Q: What surface of the target does the binder cover?

A: It covers a strand and the neighboring helical surface of a chalcone/stilbene synthase C-terminal domain-containing protein from Planctomycetota. The binder is a nanobody whose CDR3 loop pairs with that strand, backbone to backbone.

Q: The target sequence is MSWRIGNHGFEMGLSRRVPELLRAHTRAWIEPWLAGHGLGTRDVGSWAVHPGGPSIITAVQQSLALDDQKVELSRRILRDHGNMSSPTVLFILDALMHANARRPWVTLAFGPGLAGEAMLLA

The starting nanobody is QVQLVESGGGLVQAGGSLRLSCAASGSISSFNTMGWYRQAPGKERELVAAIARNGKLKYADSVKGRFTISRDNAKNTVYLQMNSLKPEDTAVYYCNFRQTRKDGRIVILRIYWGKGTPVTVSS

A model of the two together, with the target as the first chain:
């Protein structure tokens, strides 16, 4: 199930504004946090964006200026397992391990109201 | 789960004042940063003001001297006092809470957004 923004204009799975908001704001959320750990976005080896449809992955990629390689795991998960509505962190970590993803890892998950969670694993 | 509830928005004439508040419900969690963003029609959402747990402040240049952010950690509440309001302050205002935790070798950032409260400043 795709993301929803909590107002009357976005109910029932209409999610046009979610990718726009992520494209506009993801860098501002993530870049200072990474900098506090001595990292720029280019230092991150692998990004896992889940759950997310293709437009969510693209919005994050554009916001953070990531090469296609950096988001390939996210697109592979989407192709292989669809857009899971409530994946666990263990599923994401398992996918990163099985893919031999280049470290450090950042995982991004977004929920209702654009609540977000990012994890950094070195 | 944490939910953010904004209040205090509305219609006001230029030169007037509004006080926005935003409280985190269903949580006792401590937050690193609380803040306010705004989005006018056709514009990107921009930072208005932020306040860290240690009291460090940040304001957008366009609101310095007119807006004051404050927080009440015991209530997990952030406030925005908006004075000398101008028509260009018209926007939907969103509160934003940030929480950073370290759990072993994992560093976690959680970000919460309110649903937004509209502010209209008429000339």
């Amino acid at each position: 199930m795709s993301w929803r923004i909590g107002n009357h204009g976005f109910e029932m799975g209409l999610s046009r504004r979610v990718p726009e908001l992520l494209r506009a704001h993801t860098r501002a959320w993530i870049e200072p946090w990474l900098a506090g750990h001595g990292l720029g976005t280019r230092d991150v080896g692998s990004w896992a964006v889940h759950p997310g449809g293709p437009s969510i992955i693209t919005a994050v990629q554009q916001s953070l200026a990531l090469d296609d390689q950096k988001v390939e795991l996210s697109r592979r998960i989407l192709r292989d397992h669809g857009n899971m509505s409530s994946p666990t962190v263990l599923f994401i970590l398992d996918a990163l391990m099985h893919a031999n993803a280049r470290r450090p890892w950042v995982t991004l998950a977004f929920g209702p109201g654009l609540a977000g969670e990012a994890m950094l694993l070195a | 789960q944490v939910q953010l509830v904004e209040s205090g928005g509305g219609l006001v004439q230029a030169g007037g004042s509004l006080r926005l508040s935003c409280a985190a419900s269903g949580s006792i969690s401590s937050f690193n940063t609380m803040g306010w963003y705004r989005q006018a029609p056709g514009k990107e959402r921009e930072l208005v003001a932020a306040i860290a747990r240690n009291g460090k402040l940040k304001y957008a240049d366009s609101v310095k001297g007119r807006f004051t952010i404050s927080r009440d950690n015991a209530k997990n509440t952030v406030y925005l006092q908006m004075n000398s309001l101008k028509p260009e302050d018209t926007a939907v205002y969103y509160c934003n809470f940030r929480q950073t935790r370290k759990d072993g070798r994992i560093v976690i950032l959680r970000i919460y957004w309110g649903k937004g409260t509209p502010v209209t400043v008429s000339s």

How are substitutions judged?

A: Every effect rests on a score for a predicted interface, so structures and outcomes alike are computed, not measured. Numbering is sequential along each chain and follows no antibody scheme.

Q: The first round makes I111Y in CDR3. What happens?

A: It scores below the starting design. Binder Ile111 rests against target Trp29 and forms a backbone hydrogen bond with target Gly116. With tyrosine, no reliable binding arrangement emerges, so contacts cannot explain the loss. Isoleucine stays.

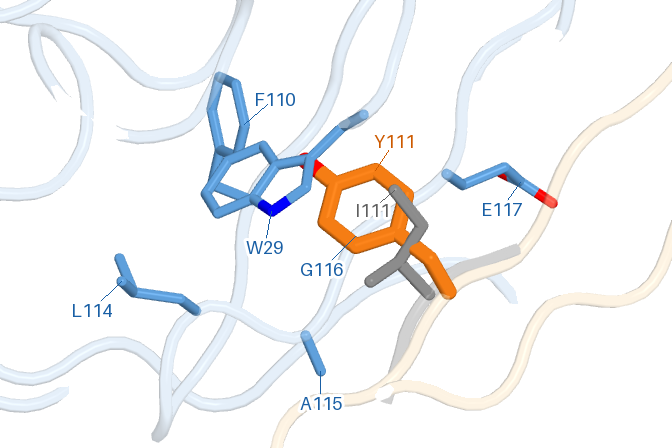
I111Y is shown with the old side chain gray, the new one orange, and target residues including Trp29, Phe110 and Gly116 blue. Here and below, any dashes link polar atoms that lie close in one sampled model; the discussion ignores those that don't recur across predictions.

Q: What about I106L, earlier in the loop?

A: Predicted affinity is essentially unchanged. Isoleucine touches target Met119 and Leu121, while leucine keeps only Leu121, suggesting that this Met119 contact is dispensable. The running best keeps Ile106.

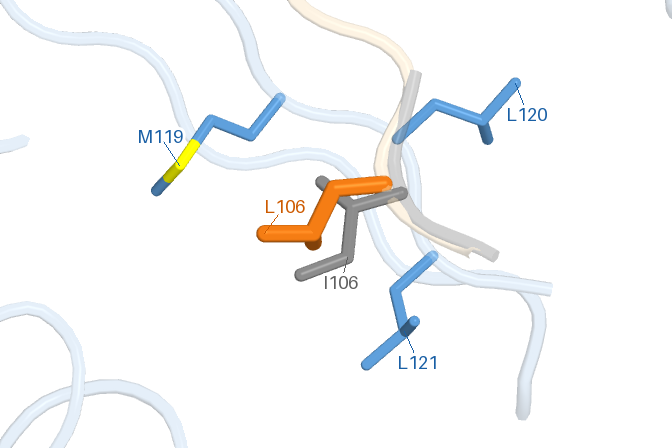
I106L appears beside target Met119, Leu120 and Leu121.

Q: How does L109S, also in CDR3, fare?

A: Predicted affinity increases greatly, making this the running best. Serine retains leucine's contact with target Trp33 and backbone bond to target Ala118, and adds a hydrogen bond to target Trp29. Binder Ile111 now packs against target Gly116, while binder Arg98 loses its bond to Trp29's backbone and binder Trp113 its packing against that residue. Either the new bond or relief of crowding could explain the gain.

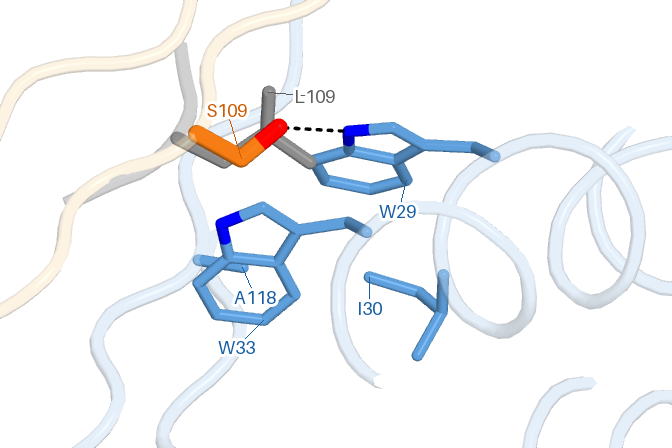
L109S is drawn with target Trp29, Ile30, Trp33 and Ala118.

Q: With Ser109 in place, what does T100P do?

A: It is predicted to destabilize the complex severely and is dropped. Thr100 in CDR3 only grazes target Trp33 and His37, and proline makes no lasting contact. The binder shifts, bringing its Gln1 against target Pro112 and its Trp113 into a backbone bond with target Leu114. Proline's restricted backbone may distort the loop.

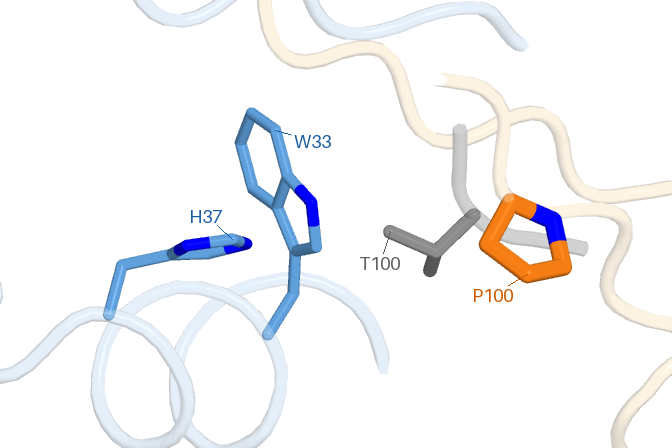
T100P is shown near target Trp33 and His37.

Q: The next round combines N54D in CDR2 with Y112W in CDR3. What results?

A: The pair is superior by the score, and both carry forward. Binder position 54 has no consistent target contact in either form. Tyr112 merely brushes target Ala115, whereas the larger tryptophan packs against it, and binder Trp113 gains a backbone bond to target Leu114. That makes Y112W a plausible contributor, but neither substitution is tested alone.

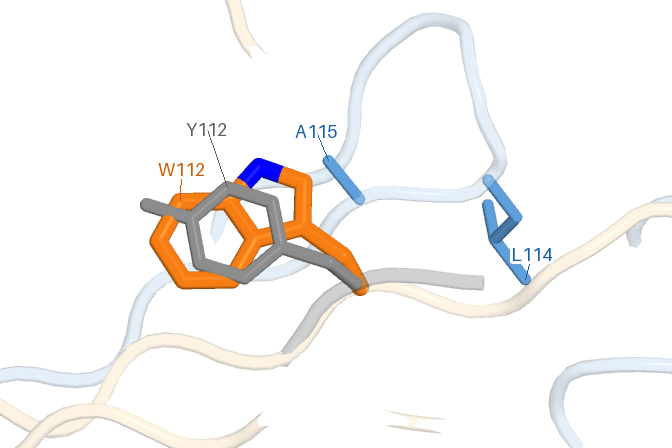
Y112W appears with target Leu114 and Ala115.

Q: And S109M?

A: It scores below the running best, so serine remains. Methionine keeps the contacts with target Trp33 and Ala118 but replaces the hydrogen bond to target Trp29 with packing. Its length may be awkward beside the two tryptophans.

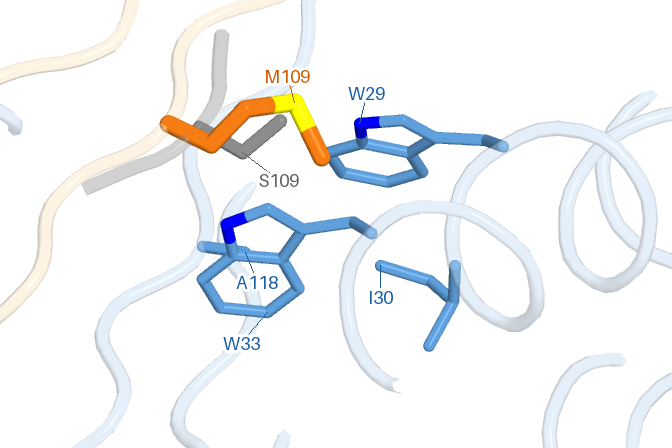
S109M is drawn among target Trp29, Ile30, Trp33 and Ala118.

Q: What comes of I111F?

A: Predicted affinity increases, and Phe111 joins the running best. It preserves isoleucine's contacts with target Trp29 and Gly116 while also reaching target Phe110, Leu114 and Ala115. The ring seems to fill this nonpolar patch more fully. Tyrosine's hydroxyl may be unwelcome here, although that round uses the starting design, so the comparison is imperfect.

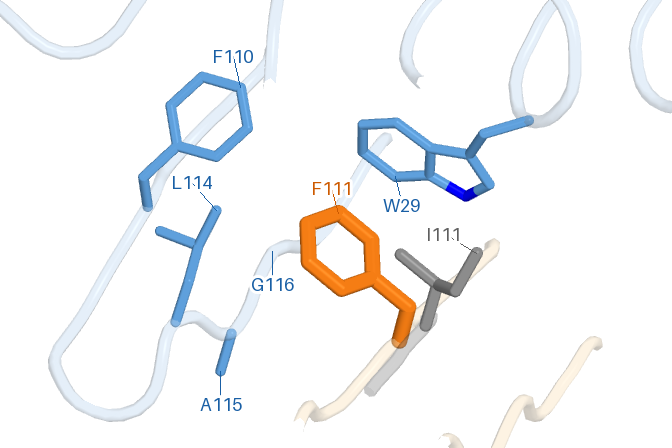
I111F is shown with target Trp29, Phe110, Leu114, Ala115 and Gly116.

Q: Next to it in the binder, what does R110L do?

A: It is far inferior by the score, and arginine is retained. Binder Arg110 both lies against target Glu117 and forms a salt bridge with it, while leucine offers only packing. The binder also shifts, and its Ile108 loses contact with Glu117. The charge pair probably helps hold the loop in position.

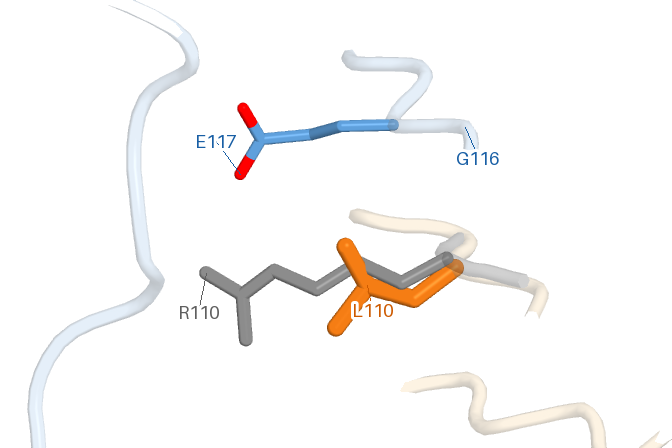
R110L appears beside target Gly116 and Glu117.

Q: How does S109F compare?

A: Predicted affinity decreases, so it is set aside. Phenylalanine gives up the hydrogen bond to target Trp29 and packs against target Trp29, Ile30, Trp33 and Ala118. Meanwhile, in the binder's framework, Tyr37 and Trp113 lose target His25, and Arg45 loses target Leu21. The bulky ring seems to gain local contact at the expense of the wider fit.

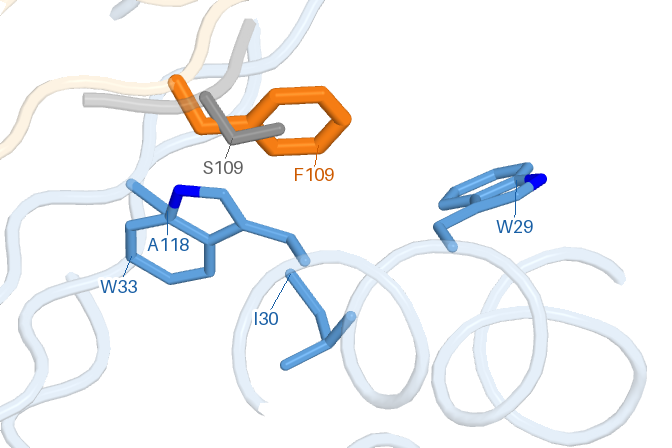
S109F is drawn with target Trp29, Ile30, Trp33 and Ala118.

Q: And S109A at the same position?

A: It scores about level with the running best, which keeps serine. Alanine touches target Trp29 and Trp33 and retains the backbone bond to target Ala118, but its side chain cannot hydrogen bond. This suggests that small size matters more than the hydroxyl. Other changes blur the comparison: binder Arg98 gains contacts with target Ala28 and Trp29, while binder Arg45 approaches the like-charged target Arg17.

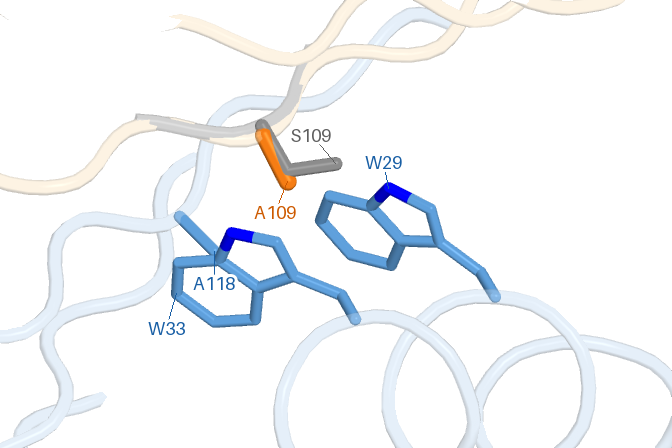
S109A is shown beside target Trp29, Trp33 and Ala118.

Q: What is the effect of F111H?

A: Predicted affinity decreases sharply, and phenylalanine stays. Histidine hydrogen bonds to the backbone of target Leu114 and Gly116 but no longer packs against target Phe110 or Leu114. Binder Trp113 also loses its backbone bond to Leu114, and other framework contacts rearrange. Polar bonds apparently cannot replace nonpolar packing here.

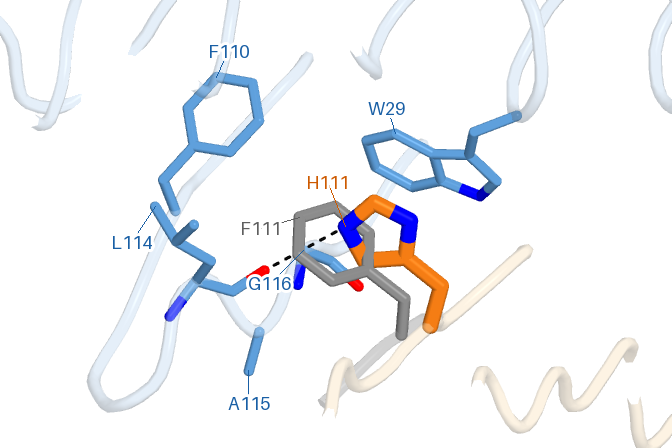
F111H appears among target Trp29, Phe110, Leu114, Ala115 and Gly116.

Q: What about T100I?

A: The score hardly moves, and threonine is kept. Isoleucine settles against target Trp33, which threonine only skims, to no evident benefit. This tolerance fits the idea that proline's cost comes from its backbone.

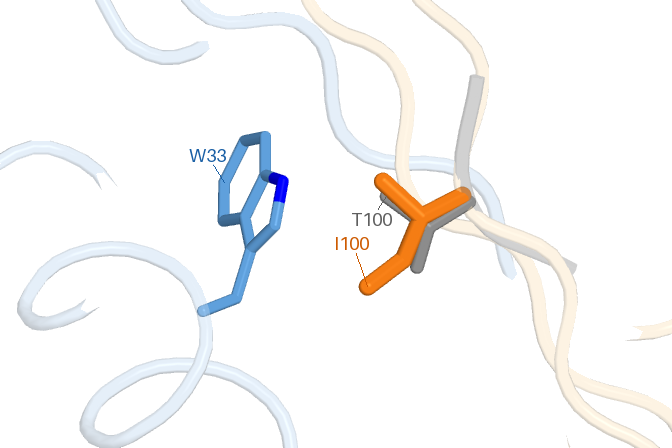
T100I is drawn next to target Trp33.

Q: Another round pairs R105I with F111V in CDR3. How does it go?

A: Together they are predicted to destabilize the complex, and neither is kept. Binder position 105 has only glancing contact with target Leu120 either way. Valine holds target Trp29 and Gly116 but loses target Phe110, Leu114 and Ala115, while the framework's helix contacts rearrange. An underfilled patch is a plausible cause, though R105I may contribute.

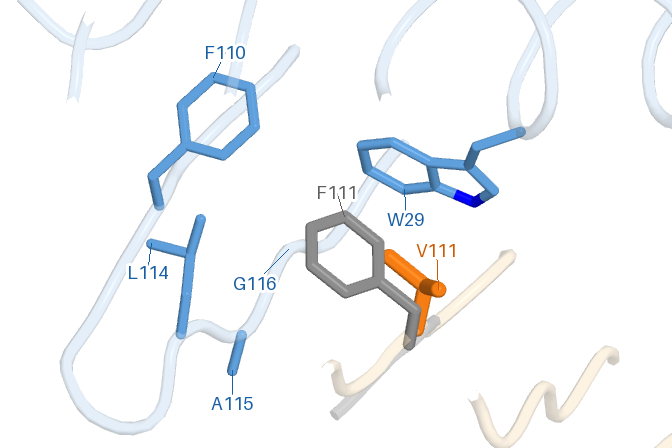
F111V is shown with target Trp29, Phe110, Leu114, Ala115 and Gly116.

Q: And S109L together with F111V?

A: That design scores far below the running best and is discarded. Leucine trades the hydrogen bond to target Trp29 for packing, valine again lacks phenylalanine's reach, and binder Arg45 moves from target Leu21 to His25. Excess bulk at 109 and too little at 111 would fit earlier rounds, but their shares cannot be separated.

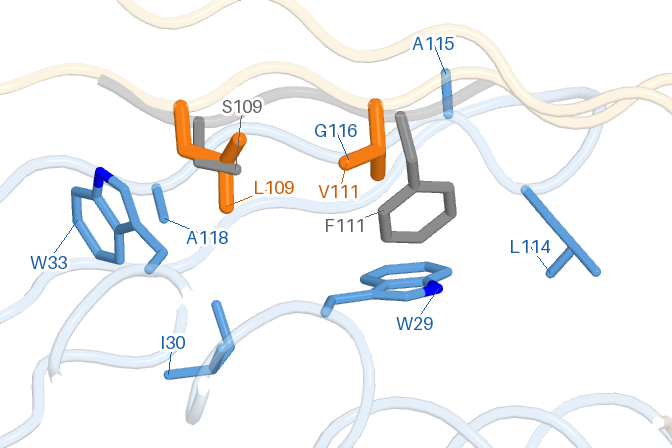
S109L and F111V appear with target residues including Trp29, Trp33, Leu114 and Ala118.

Q: What does R98S, near the start of CDR3, do?

A: It is greatly inferior by the score, so arginine stays. In the running best, Arg98 only lightly touches target Ala28 and Trp29. Serine has no persistent contact, and binder Arg45 gains packing against target His25. These small changes do not explain so large a loss.

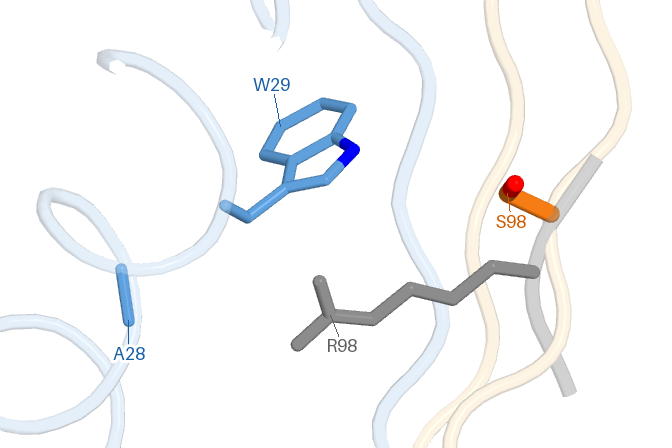
R98S is drawn near target Ala28 and Trp29.

Q: Which design is best overall?

A: The one carrying N54D, L109S, I111F and Y112W, which scores far above the start. Its sequence is QVQLVESGGGLVQAGGSLRLSCAASGSISSFNTMGWYRQAPGKERELVAAIARDGKLKYADSVKGRFTISRDNAKNTVYLQMNSLKPEDTAVYYCNFRQTRKDGRIVISRFWWGKGTPVTVSS

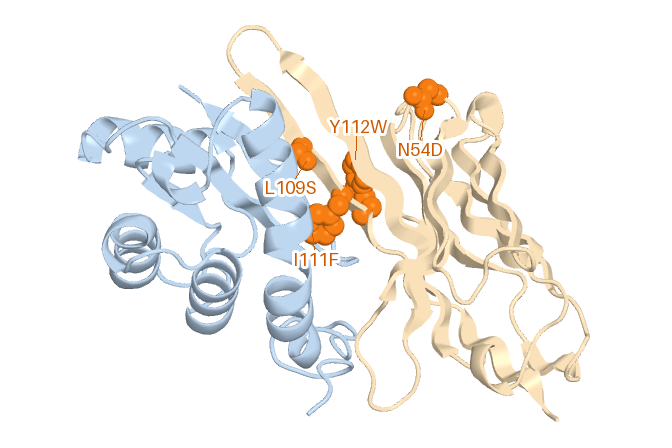
The whole final complex shows the target in pale blue and the binder in pale orange, with side chains that differ from the start as orange spheres.

Q: What does this target want from a binder?

A: The predictions favor a paired strand. In the confidently modelled final interface, binder Val107, Ser109, Phe111 and Trp113 form backbone bonds with target Leu120, Ala118, Gly116 and Leu114, respectively. Binder Ile106 covers target Met119 and Leu121, and the framework rests on target Leu21 and His25.

Along the binder, they favor a small residue at 109, serine or alanine, arginine at 110 to pair with target Glu117, and phenylalanine at 111 for the nonpolar patch. Trp112, against target Ala115, is supported only together with Asp54, and Arg98 is worth keeping despite its sparse contacts. They disfavor bulk at 109, loss of the charge at 110, proline at 100, and polar rings or probably smaller side chains at 111.